# Mutating a minibinder against a DUF3052 domain

The target is a DUF3052 domain-containing protein from Bacteroidota.

Target sequence: MSKPLYLKMGIKEGCKVAVIHPPEDFATFFSNVPFEITWSEDPSEANLVHFFPKNISNLEEKLFVLQDQIDKEGMIWVSWFKKASKIPTDIDEDIIRDTALNLKLVDVKVCSVSDQYSALKLVIRKHLR

Starting minibinder: NEKKRLKSQYRIAVLVVLDASEELAEKAEKSDGNPETARLILRIGLEIMKLITAIYEEEIKKQ

In silico complex, binder last:
Amino acid sequence: MSKPLYLKMGIKEGCKVAVIHPPEDFATFFSNVPFEITWSEDPSEANLVHFFPKNISNLEEKLFVLQDQIDKEGMIWVSWFKKASKIPTDIDEDIIRDTALNLKLVDVKVCSVSDQYSALKLVIRKHLR
Amino acid sequence: NEKKRLKSQYRIAVLVVLDASEELAEKAEKSDGNPETARLILRIGLEIMKLITAIYEEEIKKQ
């Protein structure tokens, strides 16, 4: 059995989570969490930001702002549609990684979010913290 | 002090551009069938934010 998503994403009790552009089924991703997740509308107050970019331009614009909003020890998980979902997208893992590397960010981990989404974990590069 | 004021002004300016570009891109998608218009708006927003950041970085050096 695979790990629950909250463990794969590093969501612990007391963690504040901001979500950007959540899909309609987002709530189903966290059905087995043994504590109440603290949701935030402000990325600057969140320990973890989960971002669902609409297209490459949205990805680039939002990451540019997010990199300066998050805590230096925080994380950004960026989700995109898996190829198996058959949902058209201009976003893939390589594009997210390349965008992050043009900024202050580096990718550290990938995981499956659902049957339709994967996510890539981004953090601020160690020497910039 | 002056550095604190400049940082606050910079953050507000960047967020205003982000909000405006996202709102305009959303409206363009709904009224214009061409998805490239919305993507262009977002790209312009990004370039404006980069310019604002460069100006802020230059101004903070004077402090």

Nothing here was tested at the bench: the structures and all changes in binding are computed predictions.

## Design 1: E22L/L46M

E22L/L46M is predicted to diminish binding, so the parent sequence (the best design so far) stays. On the binder's first helix, E22 forms a salt bridge with target K62, despite lying near the like-charged E61. On the second, L46 packs against target E60 and F64. Leucine cannot keep that bridge and methionine is more flexible, but the model finds no reliable pose to show which matters.

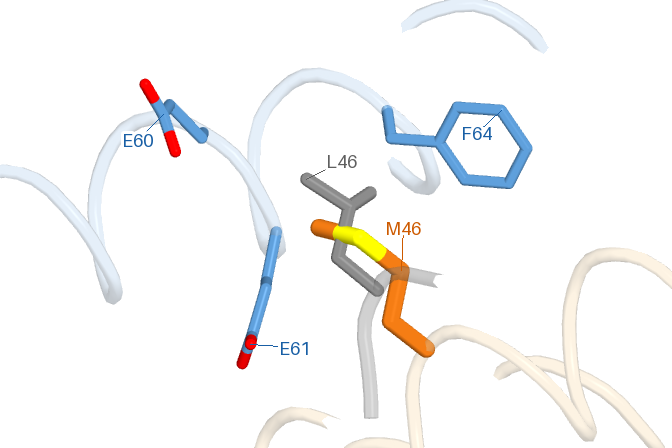
L46M beside target E60, E61 and F64, with the old side chain gray, the new one orange and target residues blue. Each close-up shows one of several predicted models, with close polar atoms joined by dashes; the text follows the consensus of the predictions, so the two can differ.

## Design 2: R39L/R43S

With R39L/R43S, predicted binding is reduced. Both sit on helix 2, where R39 has a backbone hydrogen bond with target S57 and R43 has no lasting contact. The mutant's placement is uncertain, and these contacts don't explain the loss.

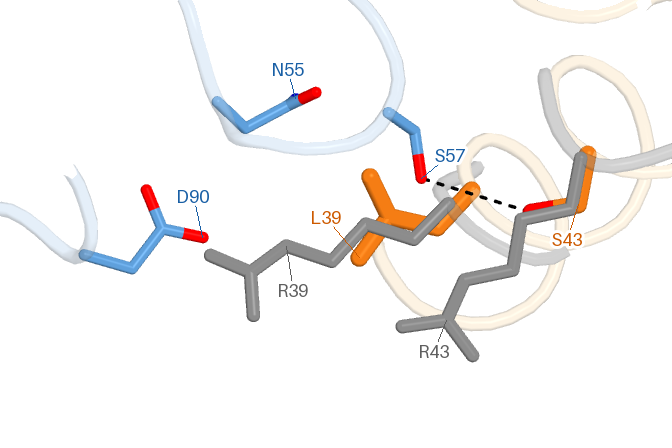
R39L and R43S with target N55, S57 and D90.

## Design 3: V14W/G45N

The modelled interaction gets weaker with V14W/G45N. Binder V14 only grazes target V65, and G45 grazes target E61. Both replacements add bulk, so crowding could be why no convincing complex emerges.

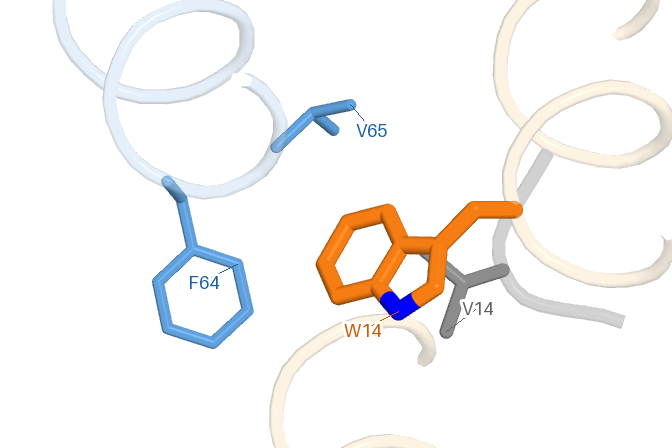
V14W near target F64 and V65.

## Design 4: S21T/L42F

S21T/L42F lowers predicted binding and leaves the pose in doubt. Binder S21 hydrogen-bonds to target E61, while L42 rests on target S57 and N58. Threonine keeps the hydroxyl but branches close to the backbone, and phenylalanine brings a rigid ring; either shape might fit poorly.

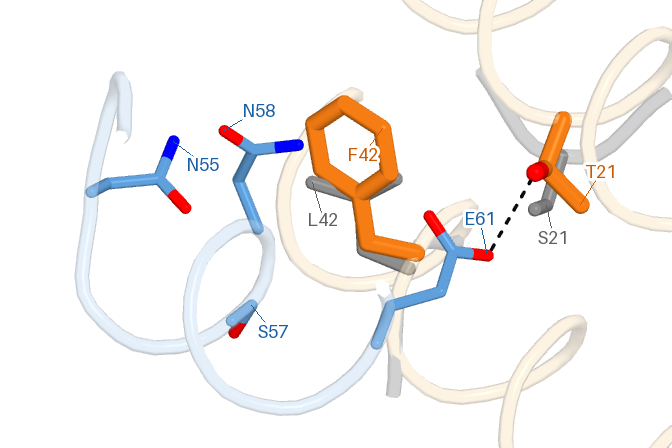
L42F and S21T with target N55, S57, N58 and E61.

## Design 5: L18Q/S21T/M49K

Predicted binding drops for L18Q/S21T/M49K. Binder L18 lies against target E61, K62 and V65, and M49 against E61, F64 and V65. A lysine charge beside nonpolar F64 and V65 could be costly, though three mutations and no dependable pose leave that a guess.

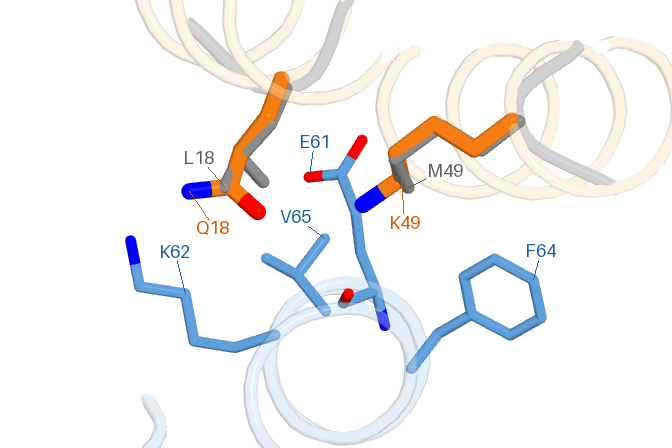
L18Q and M49K overlaid on the parent's pose, with target E61, K62, F64 and V65.

## Design 6: L18Q/R43H

L18Q/R43H leaves predicted binding essentially unchanged, and the parent sequence is kept. Q18 still packs against target E61 and V65, and trades leucine's K62 contact for a hydrogen bond to the E61 backbone. H43, like the arginine, makes no steady contact. Position 18 apparently accepts a polar residue, which shifts suspicion in design 5 toward S21T or M49K.

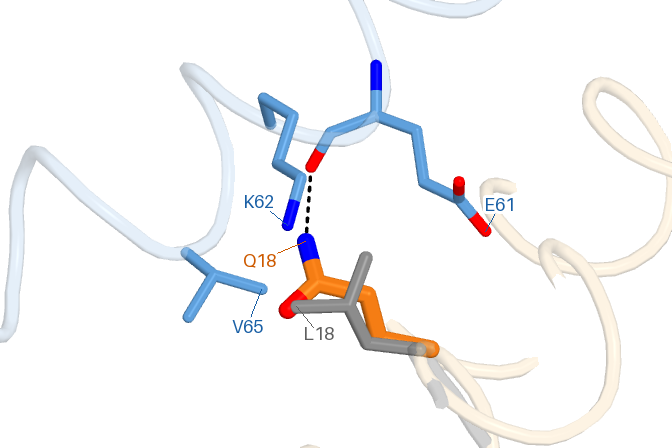
L18Q among target E61, K62 and V65.

## Design 7: L15F/L42K/M49K

For L15F/L42K/M49K, the modelled interaction weakens and no trustworthy pose remains. Binder L15 only brushes target V65 and Q69, whereas L42 and M49 pack directly against the target. Lysine again lands by target F64 and V65, but its effect can't be separated from the others.

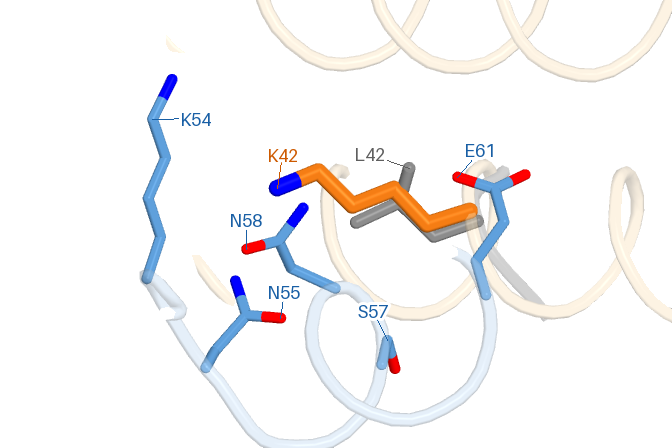
L42K overlaid on the parent's pose, with target K54, N55, S57, N58 and E61.

## Design 8: S8M/L18I/L42I

S8M/L18I/L42I is expected to diminish binding. Binder S8 has no regular target partner, but both leucines sit in the interface. Isoleucine is similarly hydrophobic yet beta-branched, which may disturb the helices or their fit. The mutant is not placed well enough to tell.

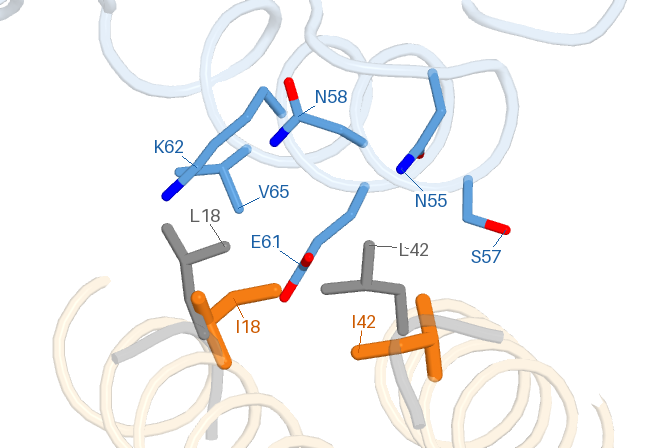
L42I and L18I with target N55, S57, N58, E61, K62 and V65.

## Design 9: R43S/M49I/T53V

Predicted binding falls with R43S/M49I/T53V, all on helix 2. In the parent, M49 covers target E61, F64 and V65, T53 just reaches F64, and R43 has no steady partner. The changes at 49 and 53 look conservative, and without a credible pose the cause is unclear.

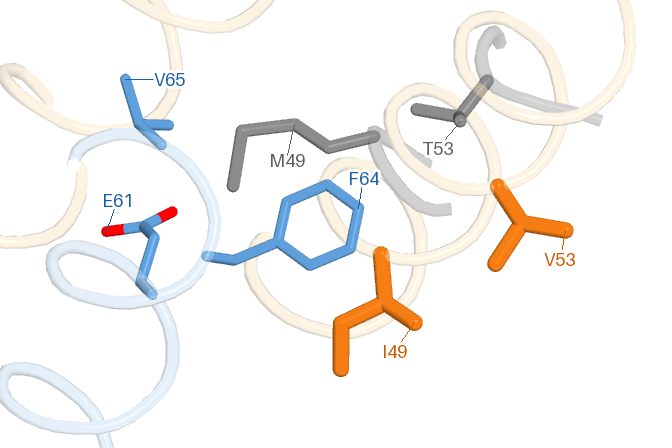
M49I and T53V overlaid on the parent's pose, with target E61, F64 and V65.

## Design 10: E29H/K50R

E29H/K50R weakens the modelled interaction and leaves docking uncertain. Binder E29 has no persistent target contact, while K50 leans on target F64. Arginine preserves the charge, so side-chain shape may matter, although E29H could also be responsible.

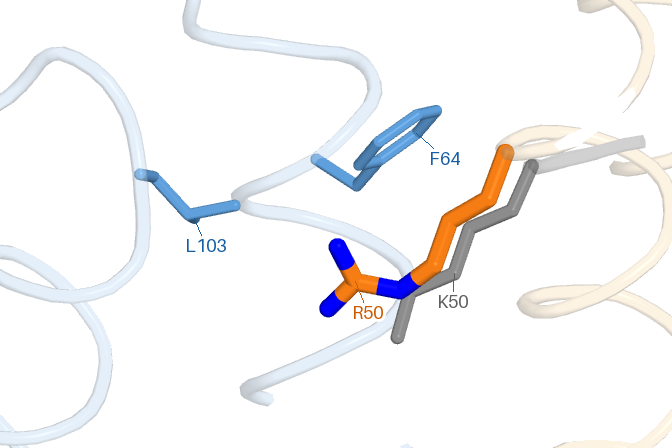
K50R with target F64 and L103.

## Design 11: E29F/R39L/L46Q

With E29F/R39L/L46Q, predicted binding declines and no clear binding mode appears. Glutamine puts a polar amide where binder L46 meets target F64, plausibly a poor exchange. The mutations at noncontacting E29 and at R39, beside target S57, may also contribute.

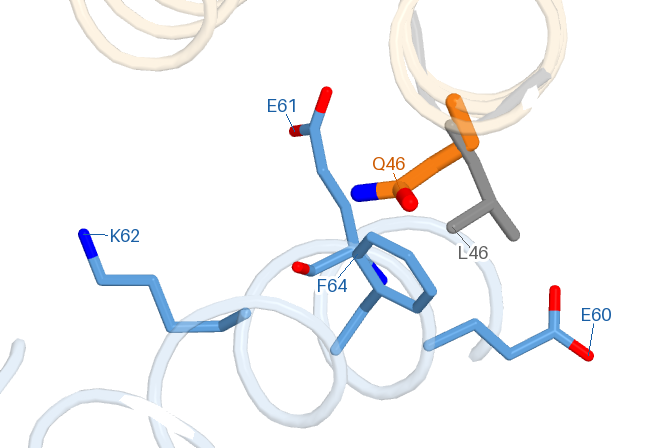
L46Q overlaid on the parent's pose, with target E60, E61, K62 and F64.

## Design 12: G45T/K50V

G45T/K50V is predicted to reduce binding. Threonine adds bulk where binder G45 skims target E61, and valine may be too short to reach target F64 as K50 does. No reliable pose is available to check either idea.

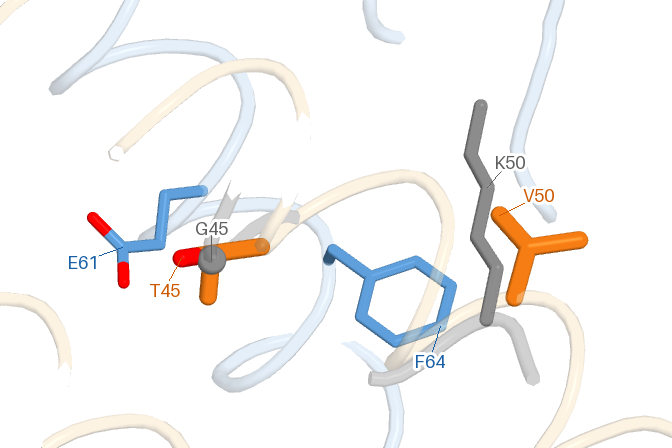
K50V and G45T with target E61 and F64.

## Design 13: L42I/K50P/E57A

The computed interaction is weaker for L42I/K50P/E57A, with no well-defined pose. Proline is a likely culprit, since it replaces a lysine packed on target F64 and tends to break helices. L42I also reshapes the contact with target S57 and N58, while binder E57 has no stable contact to lose.

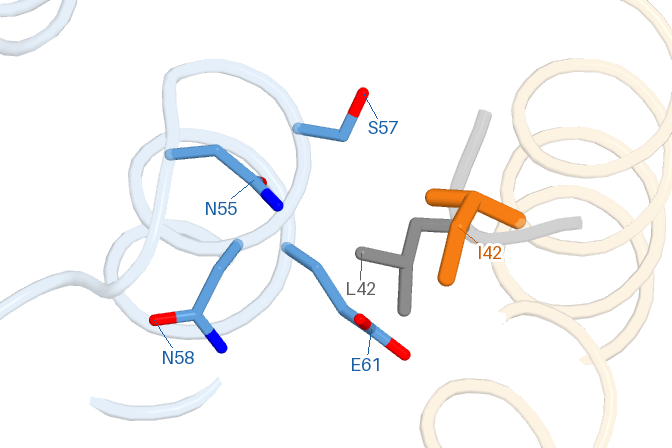
L42I near target N55, S57, N58 and E61.

## Design 14: S21Y/L42R

Predicted binding is about the same with S21Y/L42R, so the parent sequence stands. Y21 gives up serine's hydrogen bond to target E61. R42 keeps the packing on target S57 and N58 and adds a salt bridge to E61, though it sits near the like-charged K54.

Binder E22 switches its salt bridge from target K62 to K54, which binder E26 also engages. Meanwhile, L18 leaves target K62 and L46 leaves target E60. The gains and losses seem to cancel.

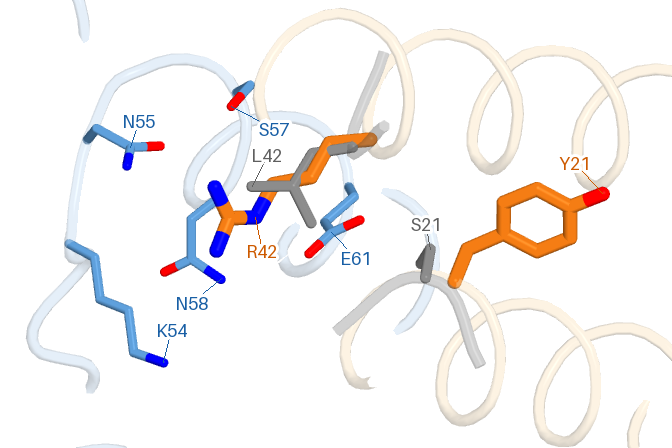
L42R and S21Y with target K54, N55, S57, N58 and E61.

## Design 15: S21V/K50E

S21V/K50E diminishes predicted binding. Valine cannot make serine's hydrogen bond to target E61, but neither did Y21 in design 14, so that loss alone seems insufficient. K50E reverses a charge beside target F64 on a fairly acidic helix and may be repelled, though the pose is too uncertain to say.

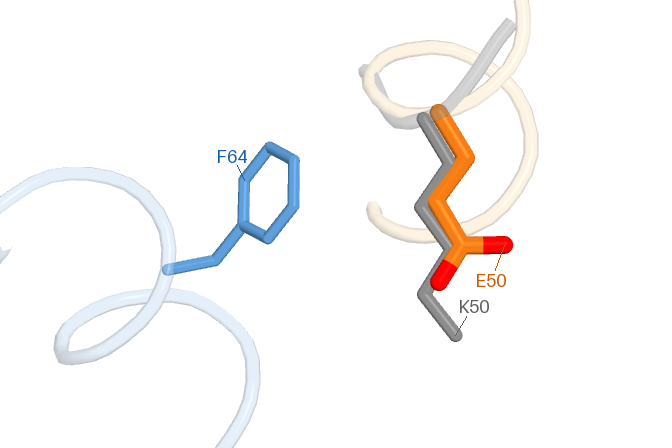
K50E overlaid on the parent's pose, with target F64.

## Design 16: R43S/M49I

R43S/M49I is predicted to boost binding and becomes the parent sequence. I49 keeps methionine's contacts with target E61, F64 and V65, and S43 lightly touches target S57. Binder V14 now packs against target V65, and L46 against E61, suggesting that the helices settle more snugly. Neither mutation can be credited alone.

Design 9 differs only by T53V, so that valine accounts for its poorer prediction in this background.

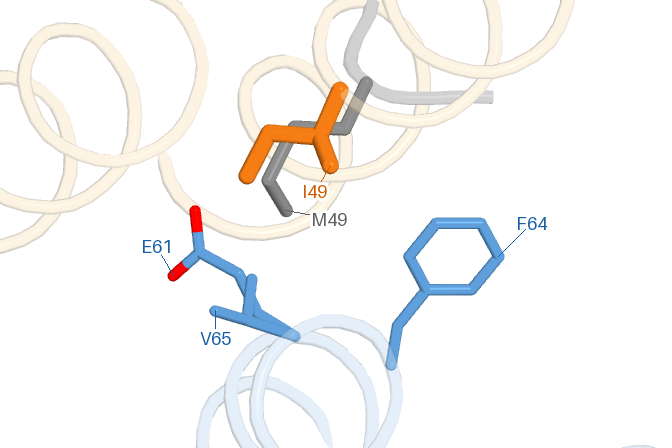
M49I against target E61, F64 and V65.

## Design 17: L18S/I49A/T53K

The modelled interaction gets much stronger with L18S/I49A/T53K, and this becomes the new parent sequence. S18 hydrogen-bonds to target E61 and K62, where leucine only packed, and still contacts V65. A49 retains only the contact with target F64. K53 lies against F64, as threonine does in the parent, and adds a salt bridge to target D68.

On helix 1, Y10 now packs against target D68, and R11 gains a salt bridge to target E45 and a hydrogen bond to the D68 backbone. Smaller residues at 18 and 49 may let the binder seat differently and make these contacts, but the gain belongs to the three mutations together.

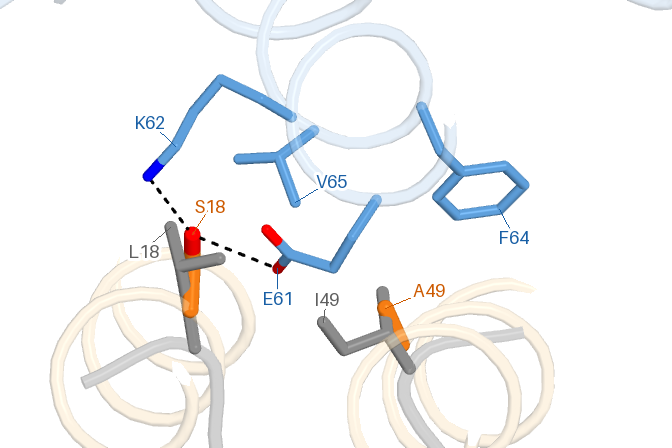
L18S and I49A with target E61, K62, F64 and V65.

## Design 18: L15Y/E22Y/K50I

Predicted binding is sharply reduced by L15Y/E22Y/K50I, which is not carried forward. In the parent, L15 packs on target Q69 and K50 on target F64, while E22 hydrogen-bonds to target H21 and N58 and pairs with K62.

The mutant docks differently. Y15 contacts target L7, G10 and K12, Y22 lies on target S2, K3, P4 and L7, and I50 has no consistent partner. Losing the polar anchor at 22 may help displace the binder.

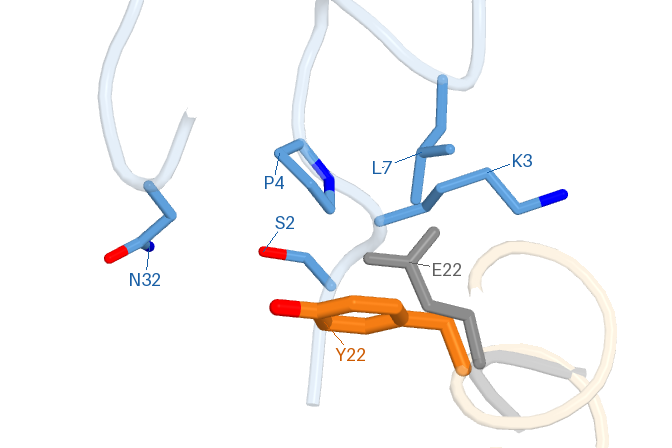
E22Y with the old binder overlaid on the new pose, near target S2, K3, P4, L7 and N32.

## What the target wants from a binder

The best design overall is design 17, which carries L18S/R43S/M49A/T53K relative to the start. It has a confidently modelled interface and far stronger predicted binding.

Final sequence: NEKKRLKSQYRIAVLVVSDASEELAEKAEKSDGNPETARLILSIGLEIAKLIKAIYEEEIKKQ

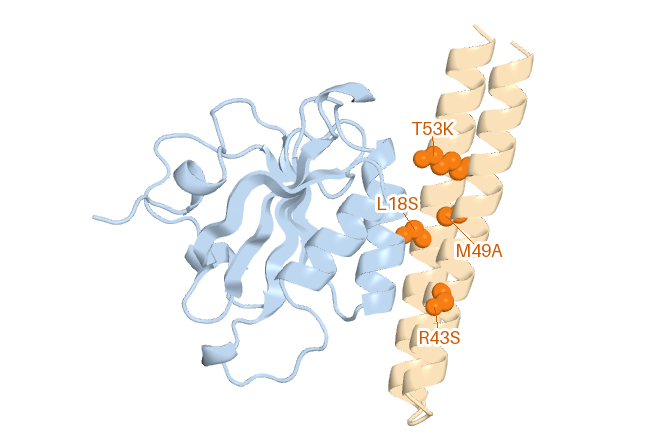
The whole final complex, with the target pale blue, the binder pale orange and side chains that differ from the start as orange spheres.

The predictions favor nonpolar packing around target F64 and V65. Binder L46, a small A49 and the long chains of K50 and K53 surround F64, while V14 and S18 meet V65. L15 rests on target Q69, and R39 and L42 on target S57.

Around that patch, they favor matched polar groups: a small hydrogen-bonding residue at 18 for target E61 and K62, an acid at 22 for target H21, N58 and K62, and lysine at 53 for target D68. Binder Y10 hydrogen-bonds to D68, and R11 reaches target E45, D68 and Q69. A small serine at 43 accompanies these.

The predictions argue against valine at 53. More tentatively, because these came with other mutations, they disfavor replacing E22, L46 or K50, enlarging G45, and putting lysine at 49.